# Fitting a helical minibinder to SecB

How can a small helical protein complement a surface that is oily at one end and charged at the other? Nonpolar side chains call for close packing, while charged ones need partners to replace the water they lose. This is the problem posed by a site on protein-export protein SecB 1 from Francisella tularensis subsp. holarctica. All structures and effects on binding here come from a computational model, not from measurement.

Target sequence: MDQQAQPQFQIQKVYVKDLSFSIPNSDKIWTTNWKPELHTDLKVEATKLPEENTYETVLTLEVKVENDGMVAFEAEVKQAGIFTVANMQEAQIEHAKKAFCPNILYHYAREAISDLVISGGFPQLCLSAVNFDAMYQDSLKESADSKQH

Starting binder, 92 residues: SLRARIERLLREVQRLLREAEELLRRYREEGRVSDEDKGILEAKMRTYERLDREYIEVRQYEEYRRLIPRIKPALFAAMEILDFLAFMAANQ

Structure prediction before any mutation:
């Protein structure tokens, strides 16, 4: 039997690293009919930490809602987590860093945005699910194509 | 009613967590996700997605805010277990 240490994954800590919310048109937005247009942007960054096999993943979720051409609110969360990913092949570690860890963080980030929206006095918006595994797989195809030469 | 809907959500989330924990227990005993458990895992991930949407929708209501300390920990624990098992199944 091949003797190898068991794959390990551990969530050490999940925390909000940065959070912002603004209502730039608070003097006008409350008297309009609510027909919102939602705009989202996602970024994921991972940084290796000094502790062995340990990474900080930061998912930045930016949300802007426009109503009748006017910005109703803007919200941003930098949702972070410290993860240990050990006893895996490099490809599996990259999969975890770019898909699995961000997916966990997205649920926390979506809740943080939801709380801000409620606190801002706006109707709740349903943020779409994000398929981080598909995004990761697409990134692999792009890398393979660029390395063809 | 809203109260009945919220109480049902809590029960379904608690059930999902127990089912996720059972899958995790079997994974720990066997060292892998069996083909049978892959099918169950996929079904529970779909259940999670439905419950997560319901959770996000009903958070706007005051009754739900008082129940968040009970619903959220269970829902997020279930998510973390199911995501872990899906990741391990894809990489075994």
């Amino acid at each position: 039997m091949d003797q190898q240490a068991q794959p390990q994954f551990q969530i050490q800590k999940v925390y909000v690293k940065d959070l912002s919310f603004s209502i730039p048109n608070s003097d006008k937005i409350w008297t309009t009919n609510w027909k919102p247009e939602l705009h989202t942007d996602l970024k994921v960054e991972a940084t290796k930490l000094p502790e062995e096999n340990t990474y900080e993943t930061v998912l930045t979720l930016e949300v802007k809602v426009e109503n009748d051409g006017m910005v109703a609110f803007e919200a941003e969360v930098k949702q972070a987590g410290i993860f240990t990913v050990a006893n895996m092949q490099e490809a599996q570690i990259e999969h975890a860093k770019k898909a699995f860890c961000p997916n966990i963080l997205y649920h926390y980030a979506r809740e943080a945005i939801s709380d801000l929206v409620i606190s801002g006095g706006f109707p709740q918006l349903c943020l779409s699910a994000v398929n981080f595994d598909a995004m990761y797989q697409d990134s692999l195809k792009e890398s393979a194509d660029s390395k063809q030469h | 009613s809203l109260r009945a809907r919220i109480e049902r959500l809590l029960r379904e989330v608690q059930r999902l967590l127990r089912e996720a924990e059972e899958l995790l227990r079997r994974y720990r005993e066997e060292g892998r996700v069996s083909d049978e458990d892959k099918g169950i895992l996929e079904a529970k991930m779909r259940t999670y997605e439905r419950l997560d949407r319901e959770y996000i929708e009903v958070r706007q209501y005051e009754e739900y805010r008082r129940l968040i300390p009970r619903i959220k920990p269970a829902l997020f624990a279930a998510m973390e277990i199911l995501d872990f098992l899906a990741f391990m199944a894809a990489n075994q």

The nonpolar end of the site includes the target's F9, I11, M88, F100 and I104. Past its H107 and Y108 lies the charged end, with R110, E111 and D115. Binder helix 2 faces mainly the charged region, while helix 3 runs from there across the nonpolar patch.

Each step mutates the working design, meaning the best binder so far. Mutations always belong to the binder, and target residues are labelled as such.

## Step 1: E80W

E80W probably underperforms in silico and is not kept. On helix 3, E80 touches target I11 and hydrogen-bonds to target Y108. Tryptophan preserves both interactions and reaches target F9 and I104, but binder M79 loses target I104 and binder D83 loses target F100. The bulky ring may gain its contacts at its neighbours' expense.

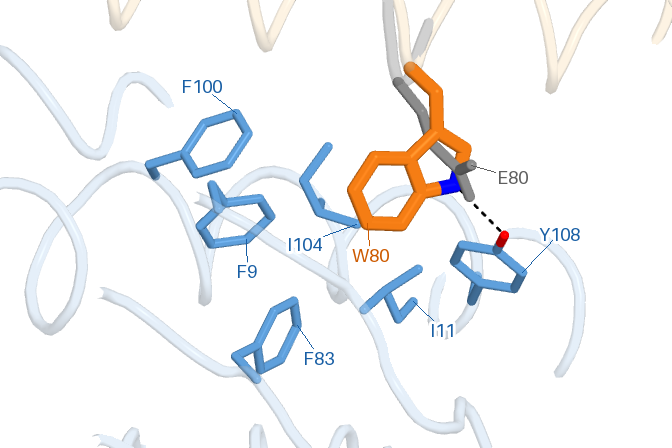
E80W near target F9, I11, F100, I104 and Y108, with the old side chain gray, the new one orange and target residues blue. Dashes in these pictures mark polar contacts in a single prediction; the discussion ignores those that don't recur across predictions.

## Step 2: F76Y

With F76Y, predicted binding is about the same, so F76 stays. This helix 3 ring lies against target H107, Y108 and E111. Tyrosine still meets target Y108 but engages target E111 and the backbone of target H107 through hydrogen bonds, apparently an even exchange for the lost packing.

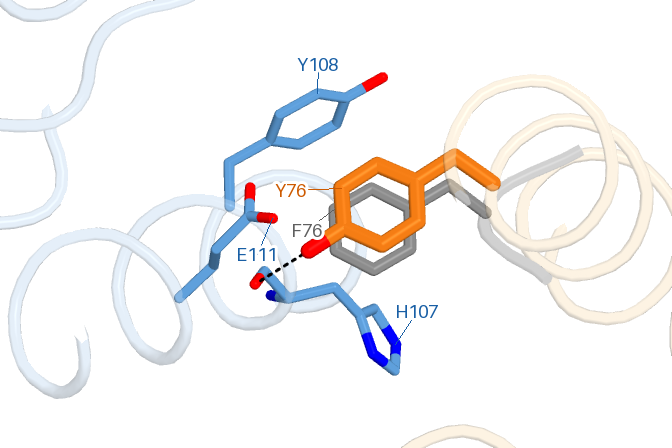
F76Y beside target H107, Y108 and E111.

## Step 3: I56D

I56D makes little difference in silico and is set aside. On helix 2, isoleucine rests against target R110. An acid might be expected to pair with that arginine, but D56 instead makes a backbone hydrogen bond with target Q124. A nearby opposite charge does not guarantee a salt bridge.

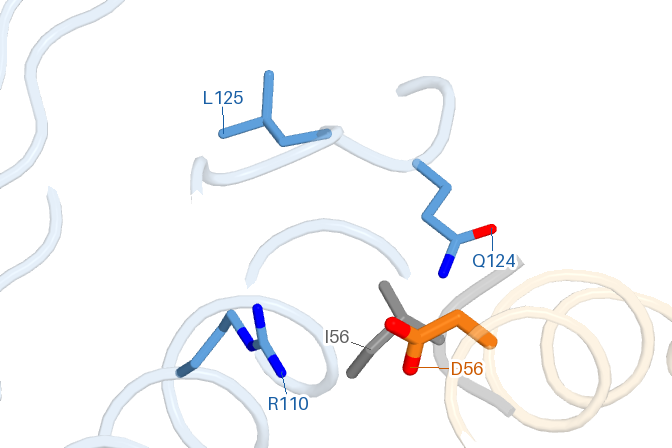
I56D with target R110, Q124 and L125.

## Step 4: V13A + Y61D + N91S

V13A + Y61D + N91S is predicted to impair binding and is dropped. Positions 13 (helix 1) and 61 (a loop) have no consistent target contact before or after. At the end of helix 3, serine still touches target Q92 but lacks asparagine's hydrogen bonds with target Q92 and H95. That loss may matter, though the other mutations could also disturb the binder's fold.

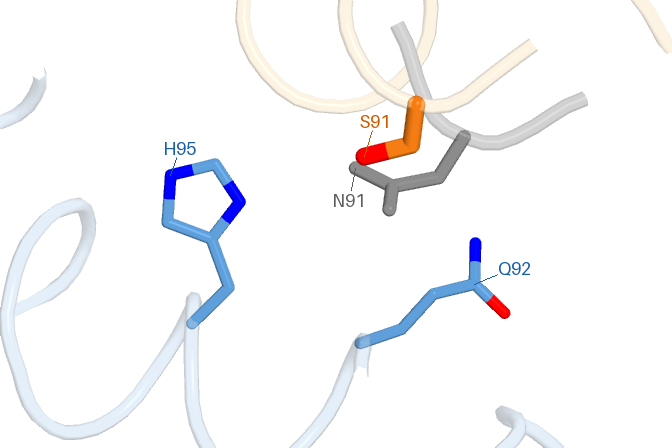
N91S next to target Q92 and H95.

## Step 5: R59Y

R59Y leaves predicted binding essentially unchanged, and arginine is retained. From helix 2, R59 forms salt bridges with target E111 and D115 and a hydrogen bond with target S114. Tyrosine hydrogen-bonds to both acids and reaches target I118, which may compensate for the missing charge.

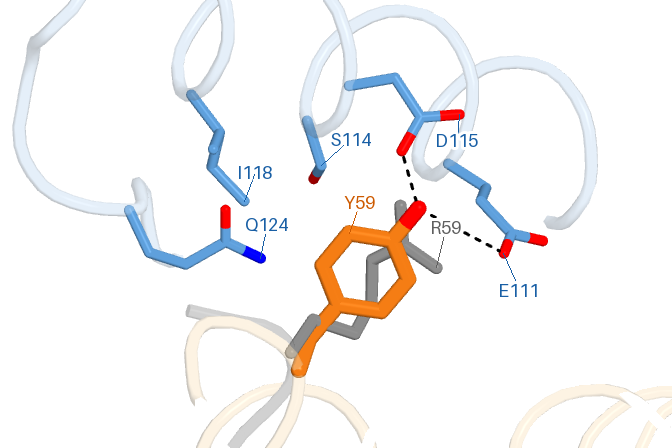
R59Y among target E111, S114, D115, I118 and Q124.

## Step 6: Q60F + R65I + F87T

By the model, Q60F + R65I + F87T is far less likely to bind, and it is discarded. Beforehand, loop residue Q60 touches target Q124. On helix 3, R65 grazes target I118, and F87 nestles among target M88, H95, A96 and F100. The mutant cannot be placed reliably on the target, so its contacts cannot reveal which change is responsible.

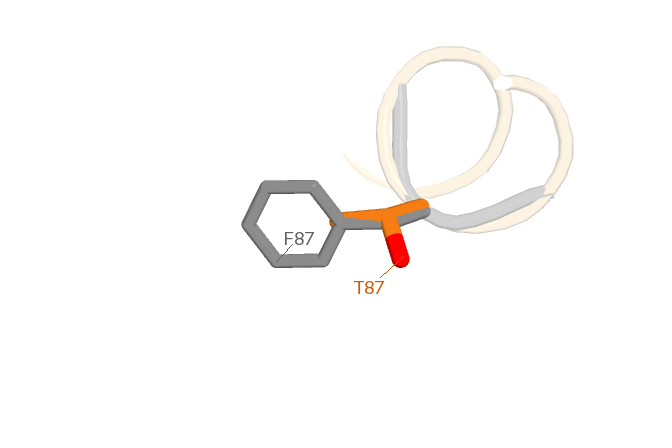
F87T, with the old binder overlaid on the new pose and no target residue near enough to draw.

## Step 7: D52E + D83Y + N91H

D52E + D83Y + N91H is predicted to bind more weakly and is not adopted. On helix 2, E52 preserves the salt bridge to target R110. On helix 3, Y83 trades aspartate's hydrogen bond with target N103 for one with target H107, while H91 holds target H95 but releases target Q92. Binder E80 loses its bond to target Y108, and binder F84 leaves target F9. Larger side chains may unsettle helix 3, but no mutation is isolated.

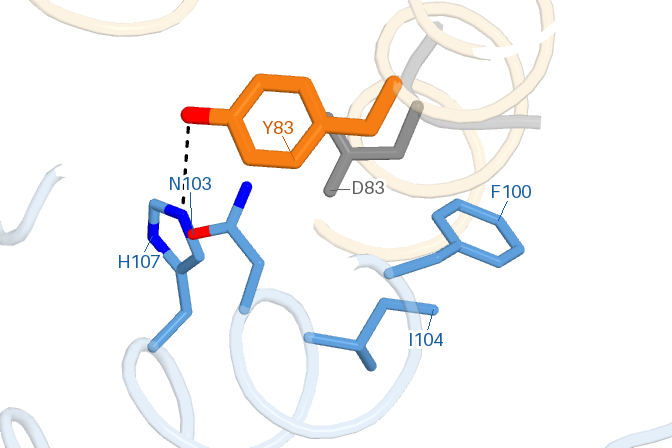
D83Y with target F100, N103, I104 and H107.

## Step 8: I56S + R59L + K72H

I56S + R59L + K72H underperforms by a wide margin in silico, so the starting binder remains the working design. On helix 2, S56 only skims target R110, and L59 gives up the salt bridges to target E111 and D115. On helix 3, H72 replaces lysine's salt bridge to target E111 with a hydrogen bond. Since R59Y is tolerated, the likely problem is that these acids lose several polar partners at once.

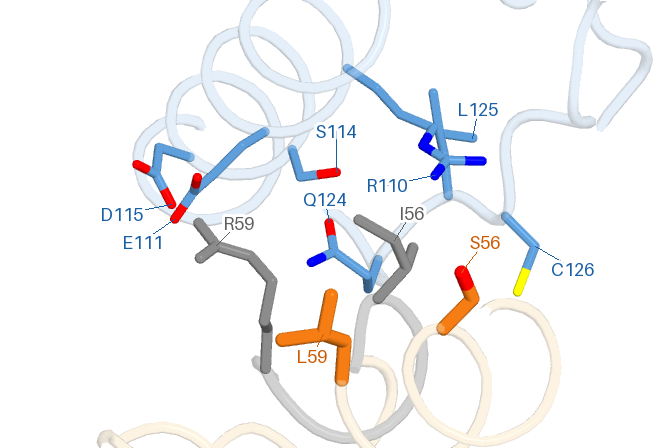
R59L and I56S near target R110, E111, D115, Q124 and C126.

## Step 9: Y48F + D83T + M88F

Y48F + D83T + M88F is predicted to bind more tightly and becomes the working design. On helix 2, F48 stays against target H107 without tyrosine's hydrogen bond. On helix 3, T83 gives up aspartate's bond to target N103 and touches target F100 and I104. Binder F88 reaches target P7, F9 and M88, where methionine meets only target P7. Less charge and more aromatic surface plausibly suit this nonpolar patch, although the credit belongs to the set.

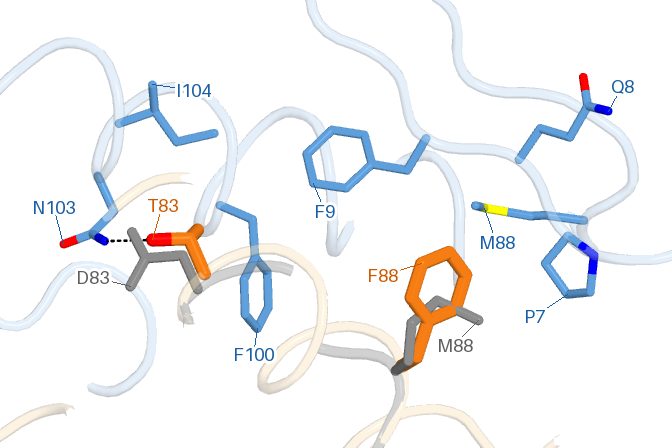
D83T and M88F facing target P7, F9, M88, F100, N103 and I104.

## Step 10: F84I

F84I performs about as well as the working design in silico and is not taken up. On helix 3, isoleucine keeps phenylalanine's contact with target F9 and adds target I11. Meanwhile binder F88 loses target P7 and F9, and binder T83 loses target F100, possibly cancelling the gain.

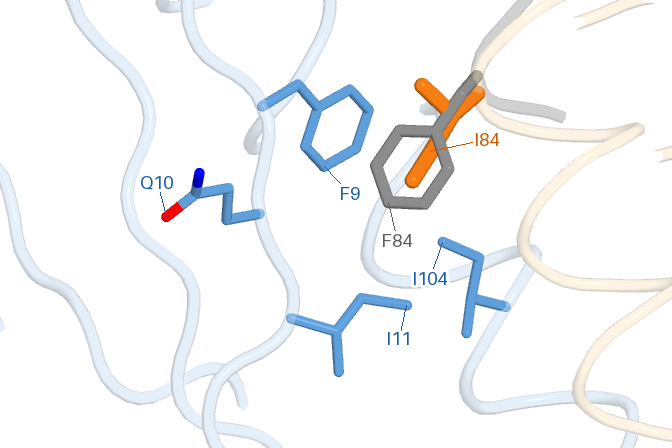
F84I beside target F9, Q10, I11 and I104.

## Step 11: R65Y + F84K + F87T

Predicted binding holds level with R65Y + F84K + F87T, and these helix 3 mutations are left behind. Position 65 still grazes target I118, and position 84 still meets target F9. T87 retains only target M88 and F100 from phenylalanine's broad footprint, and binder N91 disengages from target Q92 and H95. The contacts do not readily explain why these losses are tolerated. Evidently F87T does not always bring the collapse seen in step 6.

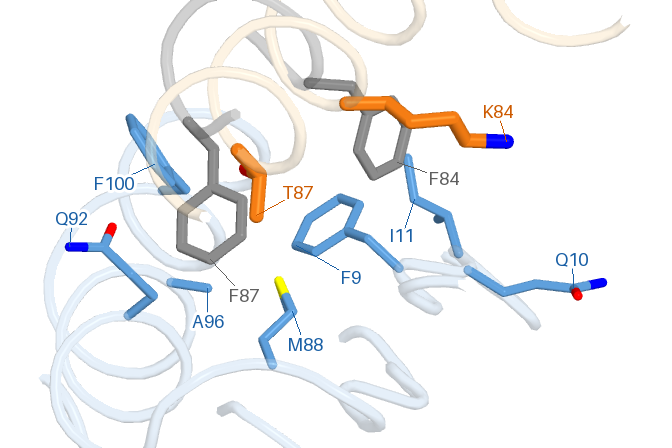
F87T and F84K with target F9, I11, M88, Q92, A96 and F100.

## Step 12: A86F + F87W + N91H

A86F + F87W + N91H is predicted to bind worse and is rejected. All enlarge helix 3 side chains. A86 brushes target F100, yet F86 finds no lasting partner. W87 loses target F9 and Q92, while H91 preserves asparagine's hydrogen bonds. Binder T83 and F88 also shed contacts, suggesting that the combined bulk fits poorly.

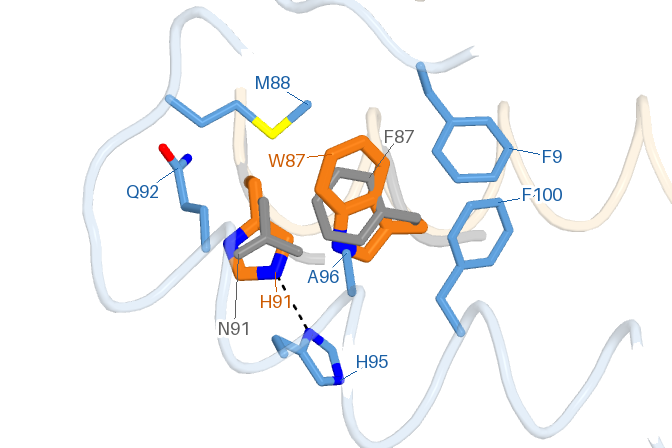
F87W and N91H among target F9, M88, Q92, H95, A96 and F100.

## Step 13: I56Q

I56Q outperforms the working design in silico and is carried forward. In this background, isoleucine on helix 2 touches target E111, S114 and Q124. Glutamine lies against target R110 instead, and binder Y55 regains its packing with target E111. A long, neutral, polar side chain may suit these charged surroundings, although the earlier aspartate and serine variants have different backgrounds and are not direct comparisons.

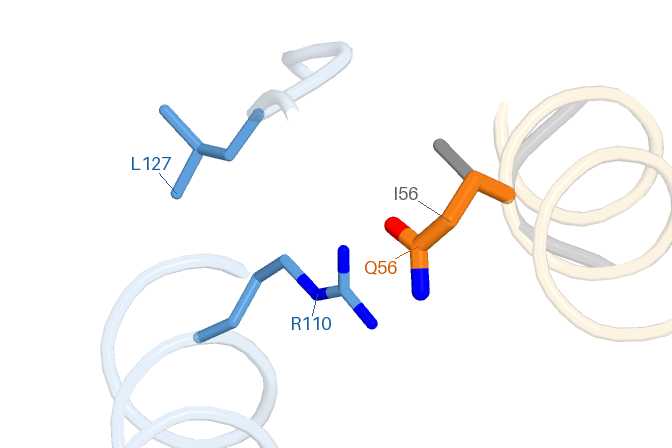
I56Q near target R110 and L127, with the old binder overlaid on the new pose.

## Step 14: A89L

A89L has no appreciable effect on predicted binding, so alanine stays. Neither side chain at this helix 3 position engages the target consistently, and the added nonpolar surface presumably goes unused.

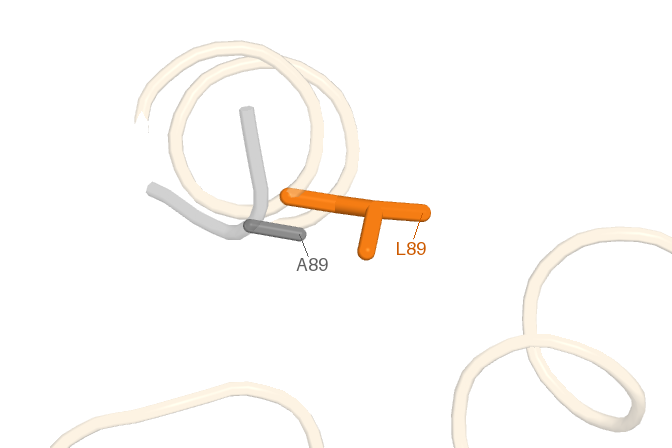
A89L, with no target residue close enough to show.

## Step 15: F87V

With F87V the design is less likely to bind, by the model, and F87 is retained. Valine keeps target A96 and F100 and picks up target H95, but loses target F9 and M88. Its helix 3 neighbour F88 also loses target F9. The ring's reach seems useful here, though step 11 shows that a small residue can be tolerated alongside other changes.

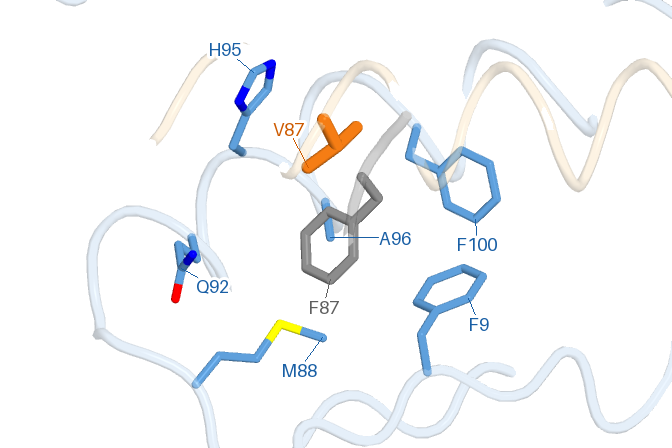
F87V with target F9, M88, Q92, H95, A96 and F100.

## Step 16: N91Q

N91Q is predicted to impair binding and is not kept. An extra methylene at the end of helix 3 exchanges contact with target Q92 for a hydrogen bond to target H95, while binder K72, F76 and T83 each lose some packing. Asparagine's size and shape may fit best, consistent with the setbacks for sets containing serine or histidine here.

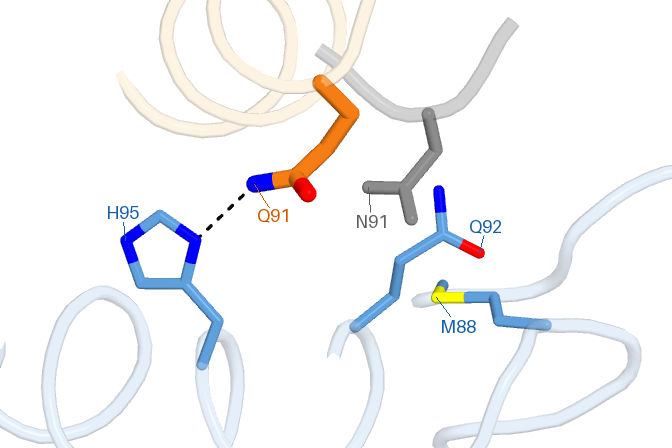
N91Q beside target M88, Q92 and H95.

## Step 17: Y55N

Y55N is about neutral in silico, and tyrosine remains. On helix 2, asparagine keeps the hydrogen bond to target E111 without the ring's packing, suggesting that a smaller polar partner is sufficient.

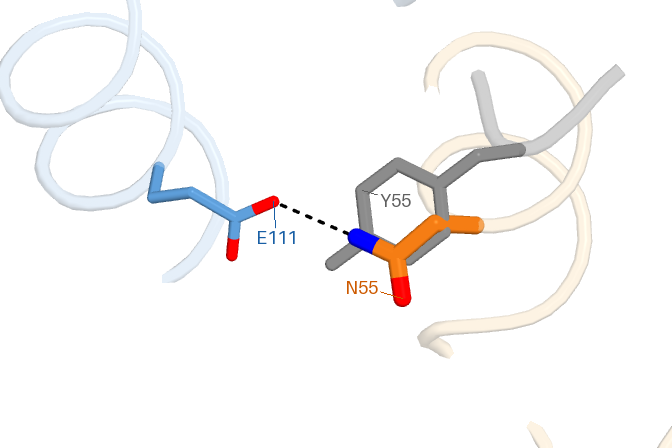
Y55N next to target E111.

## Step 18: L2N

Modelled binding is much the same with L2N, which is set aside. Neither residue at this position near the start of helix 1 makes a persistent target contact, which probably accounts for the indifference.

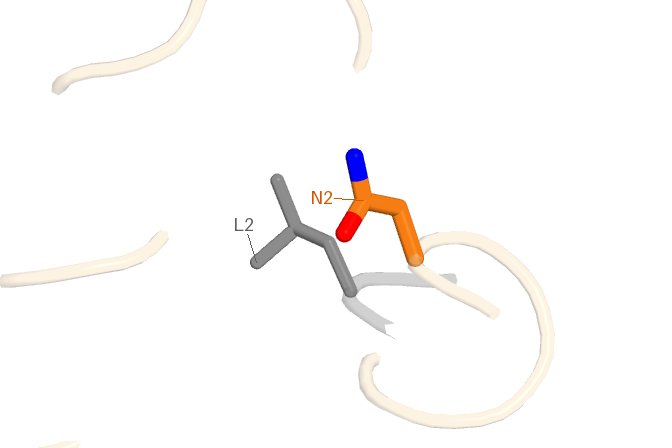
L2N, with no target residue within drawing range.

## Step 19: F84I

F84I is predicted to improve binding and joins the working design. As in step 10, this helix 3 isoleucine touches target F9 and adds target I11. This time binder T83 and F88 keep their contacts, and binder M79 gains target Y108. The backgrounds differ only by I56Q, so the benefit may depend on how the whole binder sits, though variation between predictions could also contribute.

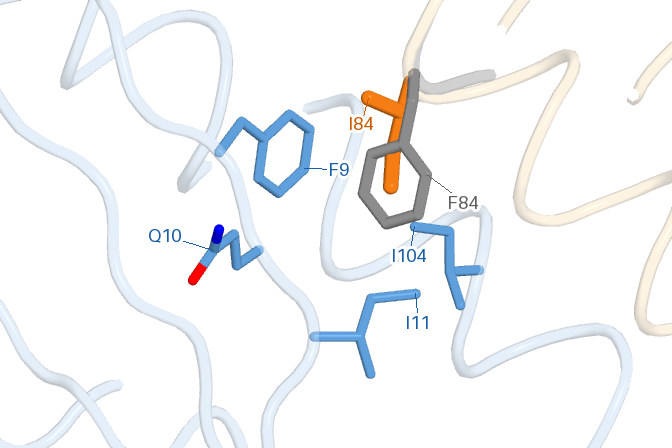
F84I with target F9, Q10, I11 and I104.

## The resulting design: Y48F + I56Q + D83T + F84I + M88F

The best design overall combines steps 9, 13 and 19. It is predicted to bind far better than the starting binder, and its interface is modelled with confidence.

Final sequence: SLRARIERLLREVQRLLREAEELLRRYREEGRVSDEDKGILEAKMRTFERLDREYQEVRQYEEYRRLIPRIKPALFAAMEILTILAFFAANQ

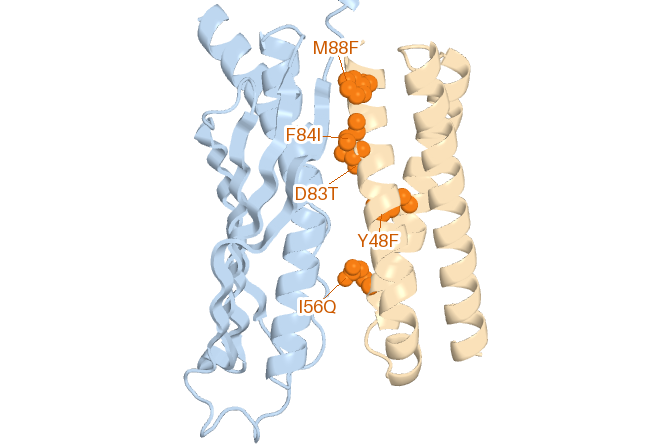
The final complex, with the target pale blue, the binder pale orange and the side chains that differ from the start as orange spheres.

## What this target wants from a binder

At the nonpolar end, the predictions favor uncharged, closely fitting side chains: T83 against target F100 and I104, I84 against target F9 and I11, F87 spanning target F9, M88, A96 and F100, and F88 over target P7 to F9. Asparagine is preferred at 91, beside target Q92 and H95. In the middle, binder F48, F76 and M79 gather around target H107, and E80 hydrogen-bonds to target Y108. Support for F48, T83 and F88 applies only to the group.

At the charged end, the predictions favor polar partners: D52 and neutral Q56 for target R110, and Y55, R59 and K72 for target E111, with R59 also reaching target D115. Positions 55 and 59 each tolerate another hydrogen-bond donor.

The predictions argue against stripping several partners from the target's acids at once, shrinking F87 to valine, lengthening N91, or crowding helix 3 with larger rings at 80, 83, 86 and 87, although the evidence on crowding is tentative or comes from combined mutations. They tend to favor side chains that add contact while leaving their neighbours' contacts intact.